Designing a minibinder against a GFO/IDH/MocA-like oxidoreductase

A tryptophan sits on a loop of this target, near strands that mix aromatic, small and charged side chains. The target is a GFO/IDH/MocA-like oxidoreductase domain-containing protein from Alicyclobacillaceae, and the binder is an 84-residue miniprotein.

Target sequence: MTGIHLVNPSLRALPEYALARERVVTGQLGTIGTAYTFCGGACPWDVQTPSGDTAPQEVSIFDWMLPDFDFLRWCFGEVERVYAKHRGVSEKRRVHHAFVSLRFATGVIASAEASWAYPPGLQREFEIAGSEGLLRHRSGAPSGLEAYVWPPQSAPSLLSMETGPSTEMSEEDVREALRISNALCESATTGCAVTLGGGCSCV

Starting binder: GRRRLRPIMANVYRFAGYVVVRGLFEDDDGRIVRVNAITEDYVIQPDYVDVLLRSDGRRFLARVDAEDLTDDPLDDPPVELTEL

Structure prediction before any mutation:
């Protein structure tokens, strides 16, 4: 089942991501309106290969982002429509940056951004904004999840867990994240938004 | 004057009384600036909205045509930033 290799580890086991998901699903942010994820790093396959052979086609920047799509689906449920842009594609170079928009069946709008123009190592951020507050996380910052309460704007609370929960992606979760990735690849190729749902076409 | 940044890829929309501006911009020197801002610092006019953005310790002013600023992300609307 895990024969589909995730290039990046699942986010479900990361304390800040698990804590954020818990706050979303227990209603602590009120009605969720927008979310954002970011993942930056170096191209995983070799930025200096001189051969004409590229990395396998299954290693697109959207496939690299699979954990982000799973995290968003884990928080907000079924994805209804996606749209993607990317830049940096050339005959000799791989996609260097992708910007993705997702609309969930619930009405939540998420953006996901990825870049291969970063040094080795993963740089990650997310924000989740609702009617009652904002959650923010950035790798490398002091540990924990920043929680802001609307209004008034005050210093955030730092939330943390000693260890992440032992939650993993199921086989179905991997397939659903891949469906999202494939739809985004289609969107980027056609320039159109793609509606998900059993054979939907470009809208 | 002030430095102008042109969008490479951006999302600009309204959410719950805020304006969200996220994306990649390029200045006249070819430098790439990532902007990630959610703000209530804006002024609504009949044809446009003036938005003050703060991102990574930098400040920008944006003017967005009112018809392009919706509560659903649209295509890549033409928005330029002016760094303050």
């Amino acid at each position: 089942m895990t024969g589909i290799h995730l290039v990046n580890p699942s986010l479900r086991a990361l304390p800040e991501y698990a804590l954020a998901r818990e706050r979303v699903v227990t209603g602590q942010l009120g009605t969720i309106g927008t979310a954002y994820t970011f993942c930056g790093g170096a191209c995983p396959w070799d930025v200096q290969t001189p051969s004409g052979d590229t990395a396998p086609q299954e290693v697109s920047i959207f496939d690299w982002m699979l954990p982000d799509f799973d995290f968003l689906r884990w928080c907000f449920g079924e994805v209804e429509r996606v749209y993607a842009k990317h830049r940096g594609v050339s005959e000799k170079r791989r996609v260097h940056h992708a910007f993705v928009s997702l609309r969930f069946a619930t009405g939540v709008i998420a953006s996901a951004e990825a870049s291969w123009a970063y040094p080795p190592g993963l740089q990650r951020e997310f924000e989740i904004a609702g009617s009652e507050g904002l959650l923010r996380h950035r790798s490398g910052a002091p540990s924990g999840l920043e929680a802001y309460v609307w209004p008034p704007q005050s210093a955030p609370s730092l939330l943390s867990m000693e260890t992440g929960p032992s939650t993993e992606m199921s086989e179905e979760d991997v397939r659903e994240a891949l469906r999202i990735s494939n739809a985004l690849c289609e969107s980027a190729t056609t320039g159109c938004a793609v509606t998900l749902g059993g054979g939907c076409s470009c809208v | 004057g002030r430095r102008r940044l042109r969008p490479i890829m951006a999302n600009v929309y309204r959410f719950a009384g805020y304006v969200v501006v996220r994306g990649l911009f390029e200045d006249d020197d070819g430098r790439i600036v990532r902007v990630n801002a959610i703000t209530e610092d804006y002024v609504i006019q009949p044809d446009y909205v003036d938005v003050l953005l703060r991102s990574d310790g930098r400040r920008f002013l944006a003017r967005v045509d009112a018809e392009d600023l919706t509560d659903d992300p649209l295509d890549d609307p033409p928005v330029e930033l002016t760094e303050l």

Every structure and binding outcome here is a prediction from a modeled interface, not a measurement. Each candidate is compared with the incumbent, the best design so far. That is initially the starting binder, which the modeling cannot place reliably on the target.

What does Y18->P do in the binder's second strand? Predicted affinity is about the same, so the incumbent stays. Tyrosine gives no dependable pose, while proline rests against the target's W150, a contact that brings no clear advantage here.

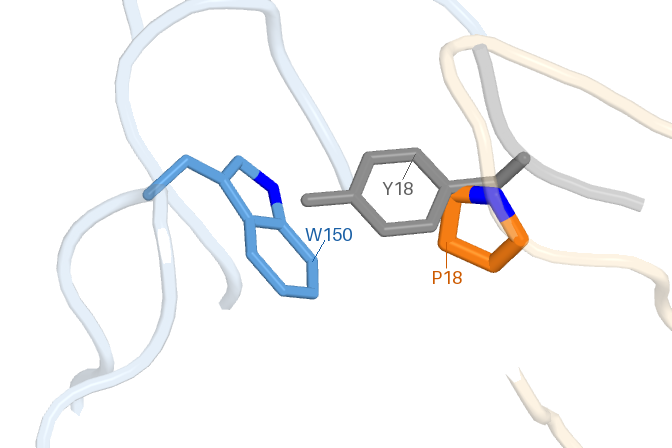
Y18->P near target W150, with the old side chain gray, the new one orange and target residues blue. Throughout, dashed lines are the polar contacts of just the one model drawn; a bond that most other predictions lack is treated as absent in the text.

How does R22->E, a charge reversal in the same strand, fare? It ranks worse and is dropped. Neither version has a trustworthy pose, so contacts cannot explain the difference.

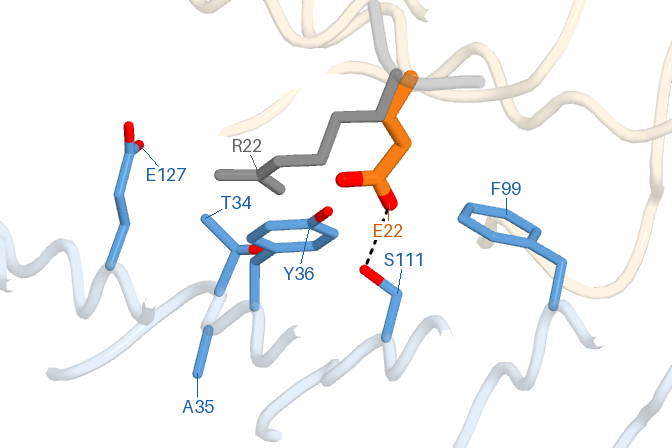
R22->E with target T34, Y36, F99 and E127.

What about Y18->F? The predicted effect is positive, and this candidate becomes the incumbent. The binder now has a credible pose, with F18 against the target's W150. Phenylalanine keeps the aromatic ring but lacks the hydroxyl, which probably suits a nonpolar contact with tryptophan.

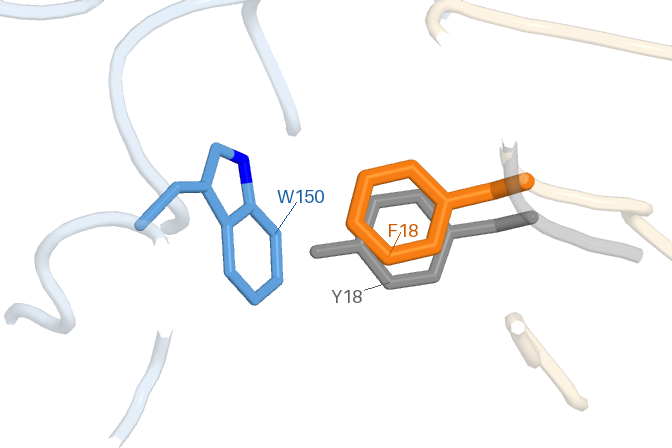
Y18->F beside target W150.

What follows from R34->T in the binder's third strand? The candidate underperforms in silico and is set aside. Arginine forms salt bridges with the target's E113 and E125, hydrogen-bonds to Y36 and lies against F38. Short, neutral threonine presumably cannot serve this acidic patch, and the pose becomes uncertain.

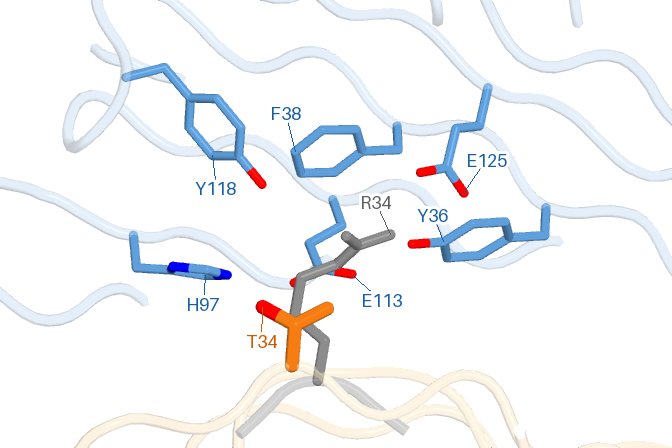
R34->T laid onto the earlier design's pose, with target Y36, F38, E113 and E125.

How does Y13->F in the first strand compare? Predicted affinity is far higher, and the change joins F18 in the incumbent. Tyrosine touches the target's T34 and I109 and hydrogen-bonds to T34. Phenylalanine keeps the packing without that bond, while binder R34 gains a hydrogen bond to target Y118. The hydroxyl may cost more to bury than its bond repays, though the contacts do not fully explain so large a gain.

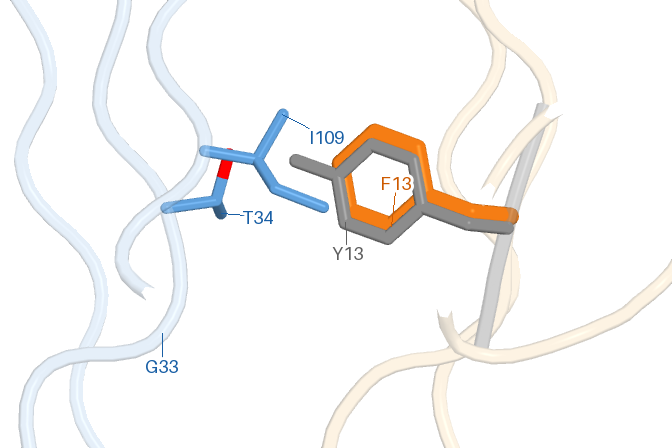
Y13->F with target G33, T34 and I109.

What happens with F18->N? It ranks far worse and is discarded. Small, polar asparagine loses the target's W150 and finds no steady partner. Binder M9 also leaves target Y83 and A84, and binder L24 leaves F99, despite new contacts from M9 to H86 and from F15 to T34. The ring at position 18 may help position the wider interface.

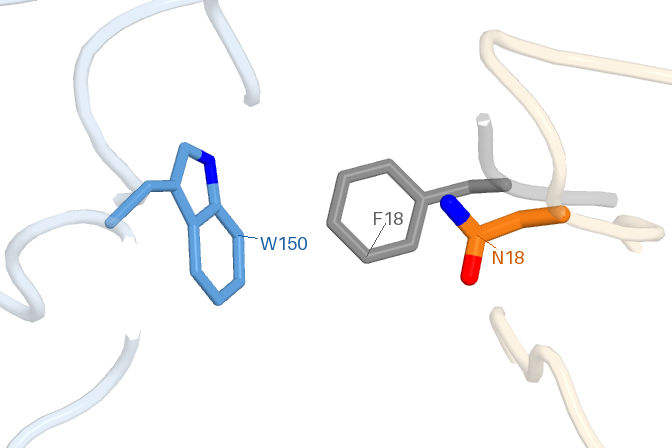
F18->N near target W150.

Where does D76->F, in a binder loop, leave the design? The predicted effect is negative, so aspartate stays. It touches the target's Y83 and forms a salt bridge with K85. Phenylalanine contacts Y83, K85 and F99 but cannot pair charges. Binder I8 also loses its backbone hydrogen bond to K85, and M9 slips off Y83 and A84. The added packing apparently fails to cover these losses.

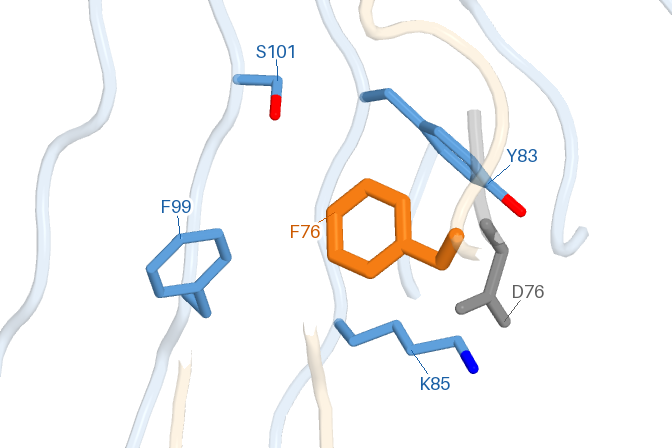
D76->F with target Y83, K85 and F99.

What is the effect of M9->K in the first strand? Predicted affinity is lower, and methionine is retained. It nestles among the target's Y83, A84, K85 and F99. Lysine gives up A84 and adds a hydrogen bond to S101, but a positive charge is probably unwelcome among aromatic rings and beside another lysine.

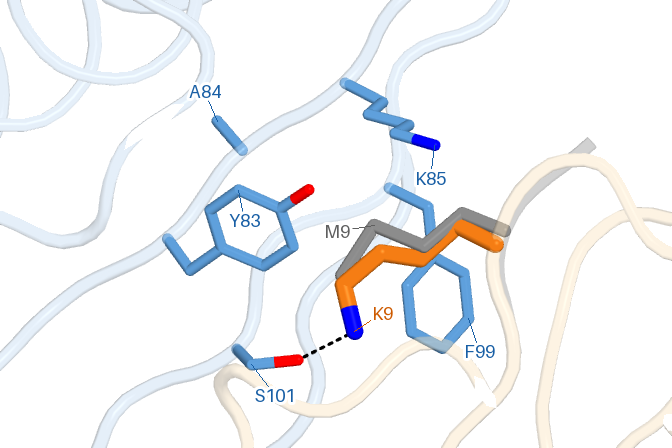
M9->K with target Y83, A84, K85, F99 and S101.

How does F15->L, further along that strand, turn out? It underperforms badly in silico and is rejected. Phenylalanine lies over the target's G33, A129 and G130, whereas leucine touches G33 and T34. Binder M9 loses target A84, and binder I32 loses H97. Glycine and alanine leave a shallow surface that a flat ring likely covers better than a branched chain.

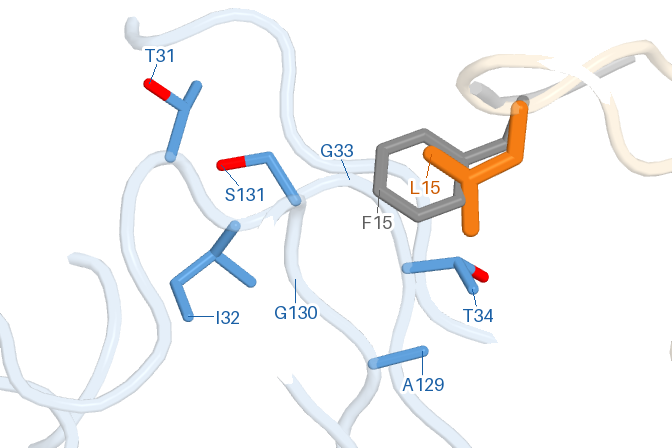
F15->L with target G33, T34, A129 and G130.

What comes of I38->V in the third strand? The candidate ranks far worse, leaving the incumbent in place. Isoleucine only grazes the target's T34, E127, A129 and L134, yet with valine no reliable pose remains. Such faint contacts do not explain the size of the drop.

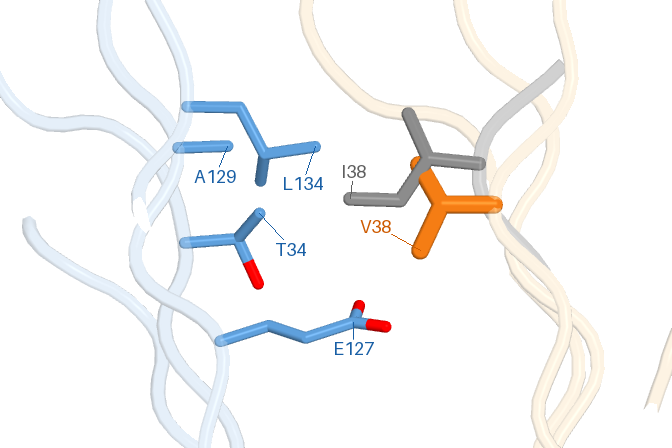
I38->V with target T34, E127, A129 and L134.

What does F15->E bring? The predicted effect is strongly negative, and F15 stays. The ring's contacts with target G33, A129 and G130 give way to an uncertain pose. That patch offers no positive side chain, so glutamate would probably shed water without gaining a partner.

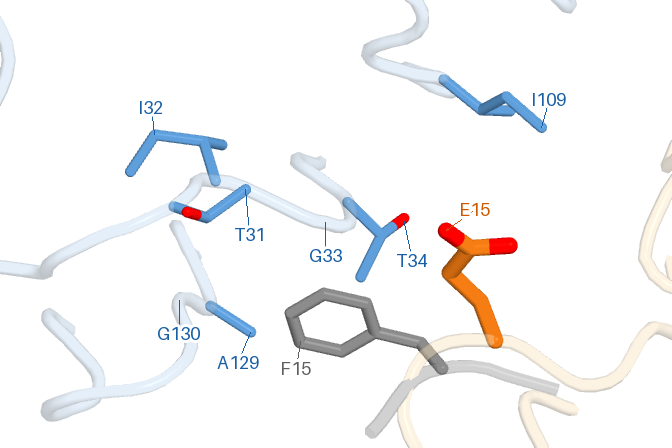
F15->E with target G33, A129 and G130.

How does R22->E fare in the present incumbent? Predicted affinity is far lower, so arginine is kept. It now has clear contacts: hydrogen bonds to the target's T34 and the backbone of A35, packing against T34, Y36 and F99, and a salt bridge with E127. Glutamate cannot donate those bonds and would likely repel E127, and the candidate has no dependable placement.

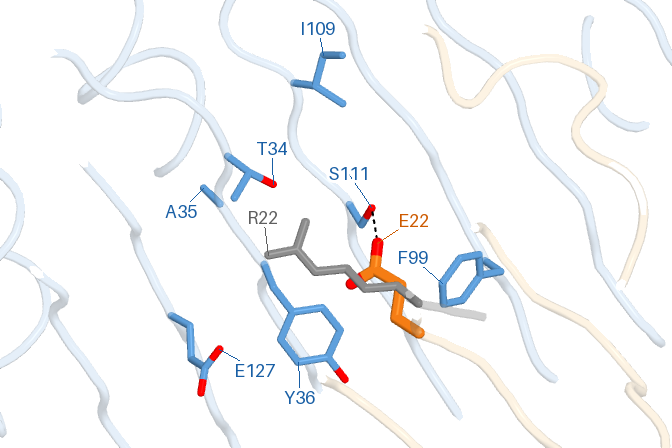
R22->E with target T34, A35, Y36, F99 and E127.

What about R34->K, which keeps the charge? It ranks worse and is not carried forward. Lysine preserves the links to target Y36 and E113 but loses F38, Y118 and E125. Binder D72 gains a salt bridge with target R81, while M9 and L24 lose some packing. Arginine's broad, flat tip seems able to join partners that lysine's single amine cannot span.

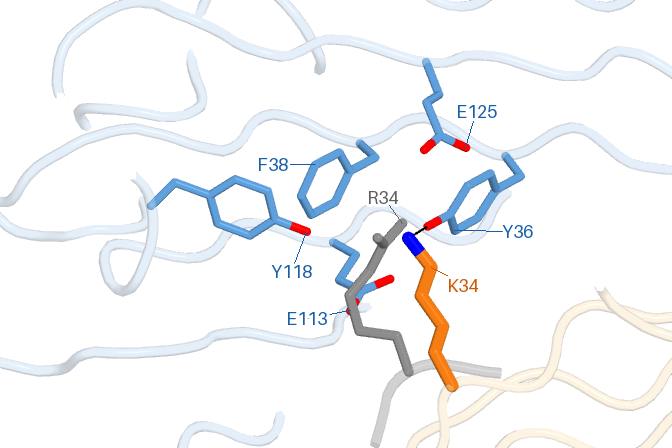
R34->K with target Y36, F38, E113, Y118 and E125.

How does F15->M compare? It underperforms by a wide margin in silico, and the incumbent stands. Like leucine, methionine touches target G33 and T34 and misses A129 and G130. Binder I8 loses its backbone bond to target K85, and M9 again leaves Y83 and A84. Hydrophobicity alone appears insufficient at position 15.

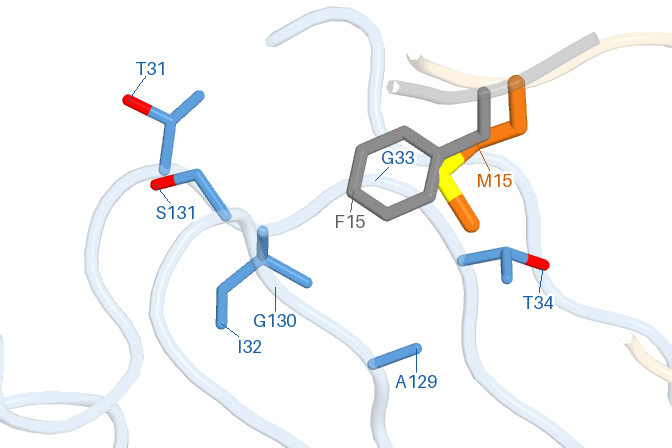
F15->M with target G33, T34, A129 and G130.

What does D72->V do in the binder's loop? The predicted effect is sharply negative, and the change is dropped. Aspartate forms a salt bridge with the target's R103, which valine cannot make, and the pose is no longer reliable. The charge pair plausibly helps hold the loop in place.

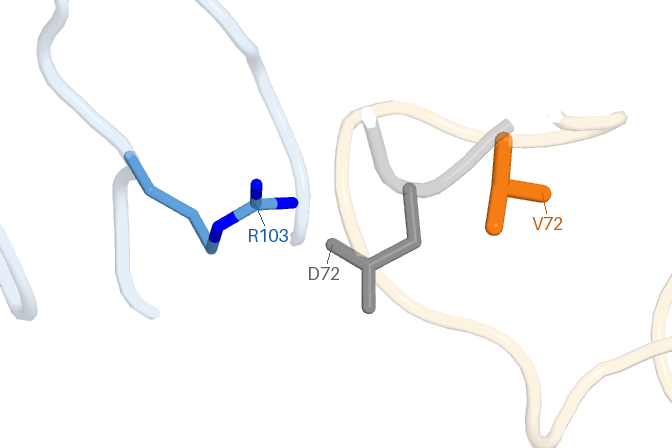
D72->V laid onto the earlier design's pose, with target R103.

What results from N11->L in the first strand? The candidate outperforms the incumbent in silico and replaces it. Asparagine touches the target's F99 and hydrogen-bonds to S111. Leucine gives up that bond and reaches I109 as well as F99, a nonpolar pair that likely suits it. Target R103 also gains a backbone hydrogen bond from binder P73 and a salt bridge with binder D75.

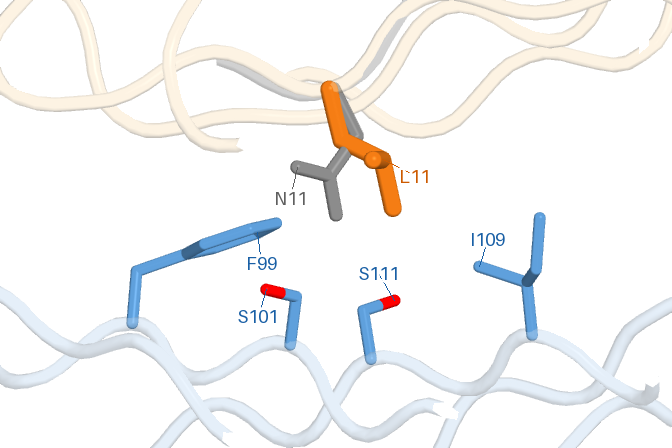
N11->L with target F99, I109 and S111.

The best design overall carries Y18->F, Y13->F and N11->L. It ranks far better than the start, and its interface is predicted with confidence.

Final binder: GRRRLRPIMALVFRFAGFVVVRGLFEDDDGRIVRVNAITEDYVIQPDYVDVLLRSDGRRFLARVDAEDLTDDPLDDPPVELTEL

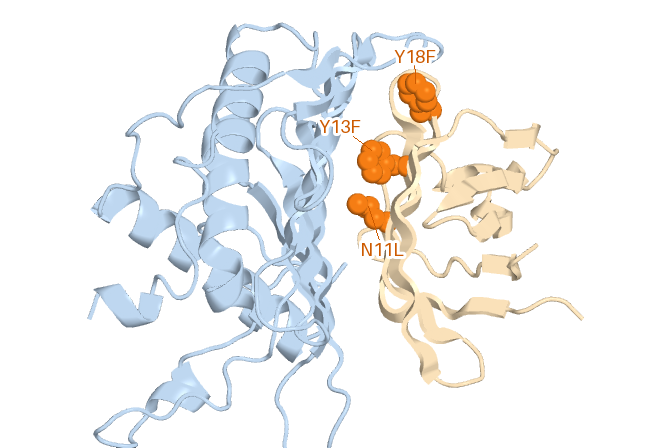
The final complex, with the target pale blue, the binder pale orange and side chains that differ from the start as orange spheres.

For this target, the predictions favor a nonpolar first strand on the binder: M9 among target Y83, A84, K85 and F99, L11 on F99 and I109, F13 on T34 and I109, and the flat ring of F15 over G33, A129 and G130. They also favor phenylalanine at binder position 18, against target W150.

Alongside that packing, they favor specific charges. Binder R22 bonds to target T34 and the A35 backbone, R34 pairs with E113 and E125, and the loop's D72 and D76 meet R103 and K85. Binder L24, E26, I32, N36, P73 and D75 also touch the target, but their side chains are untested.

The changes to avoid, by these predictions, are charged or polar groups at the nonpolar positions, aliphatic substitutes for F15, shortening I38, replacing either arginine (even with lysine at 34), and trading D72 or D76 for a hydrophobic residue.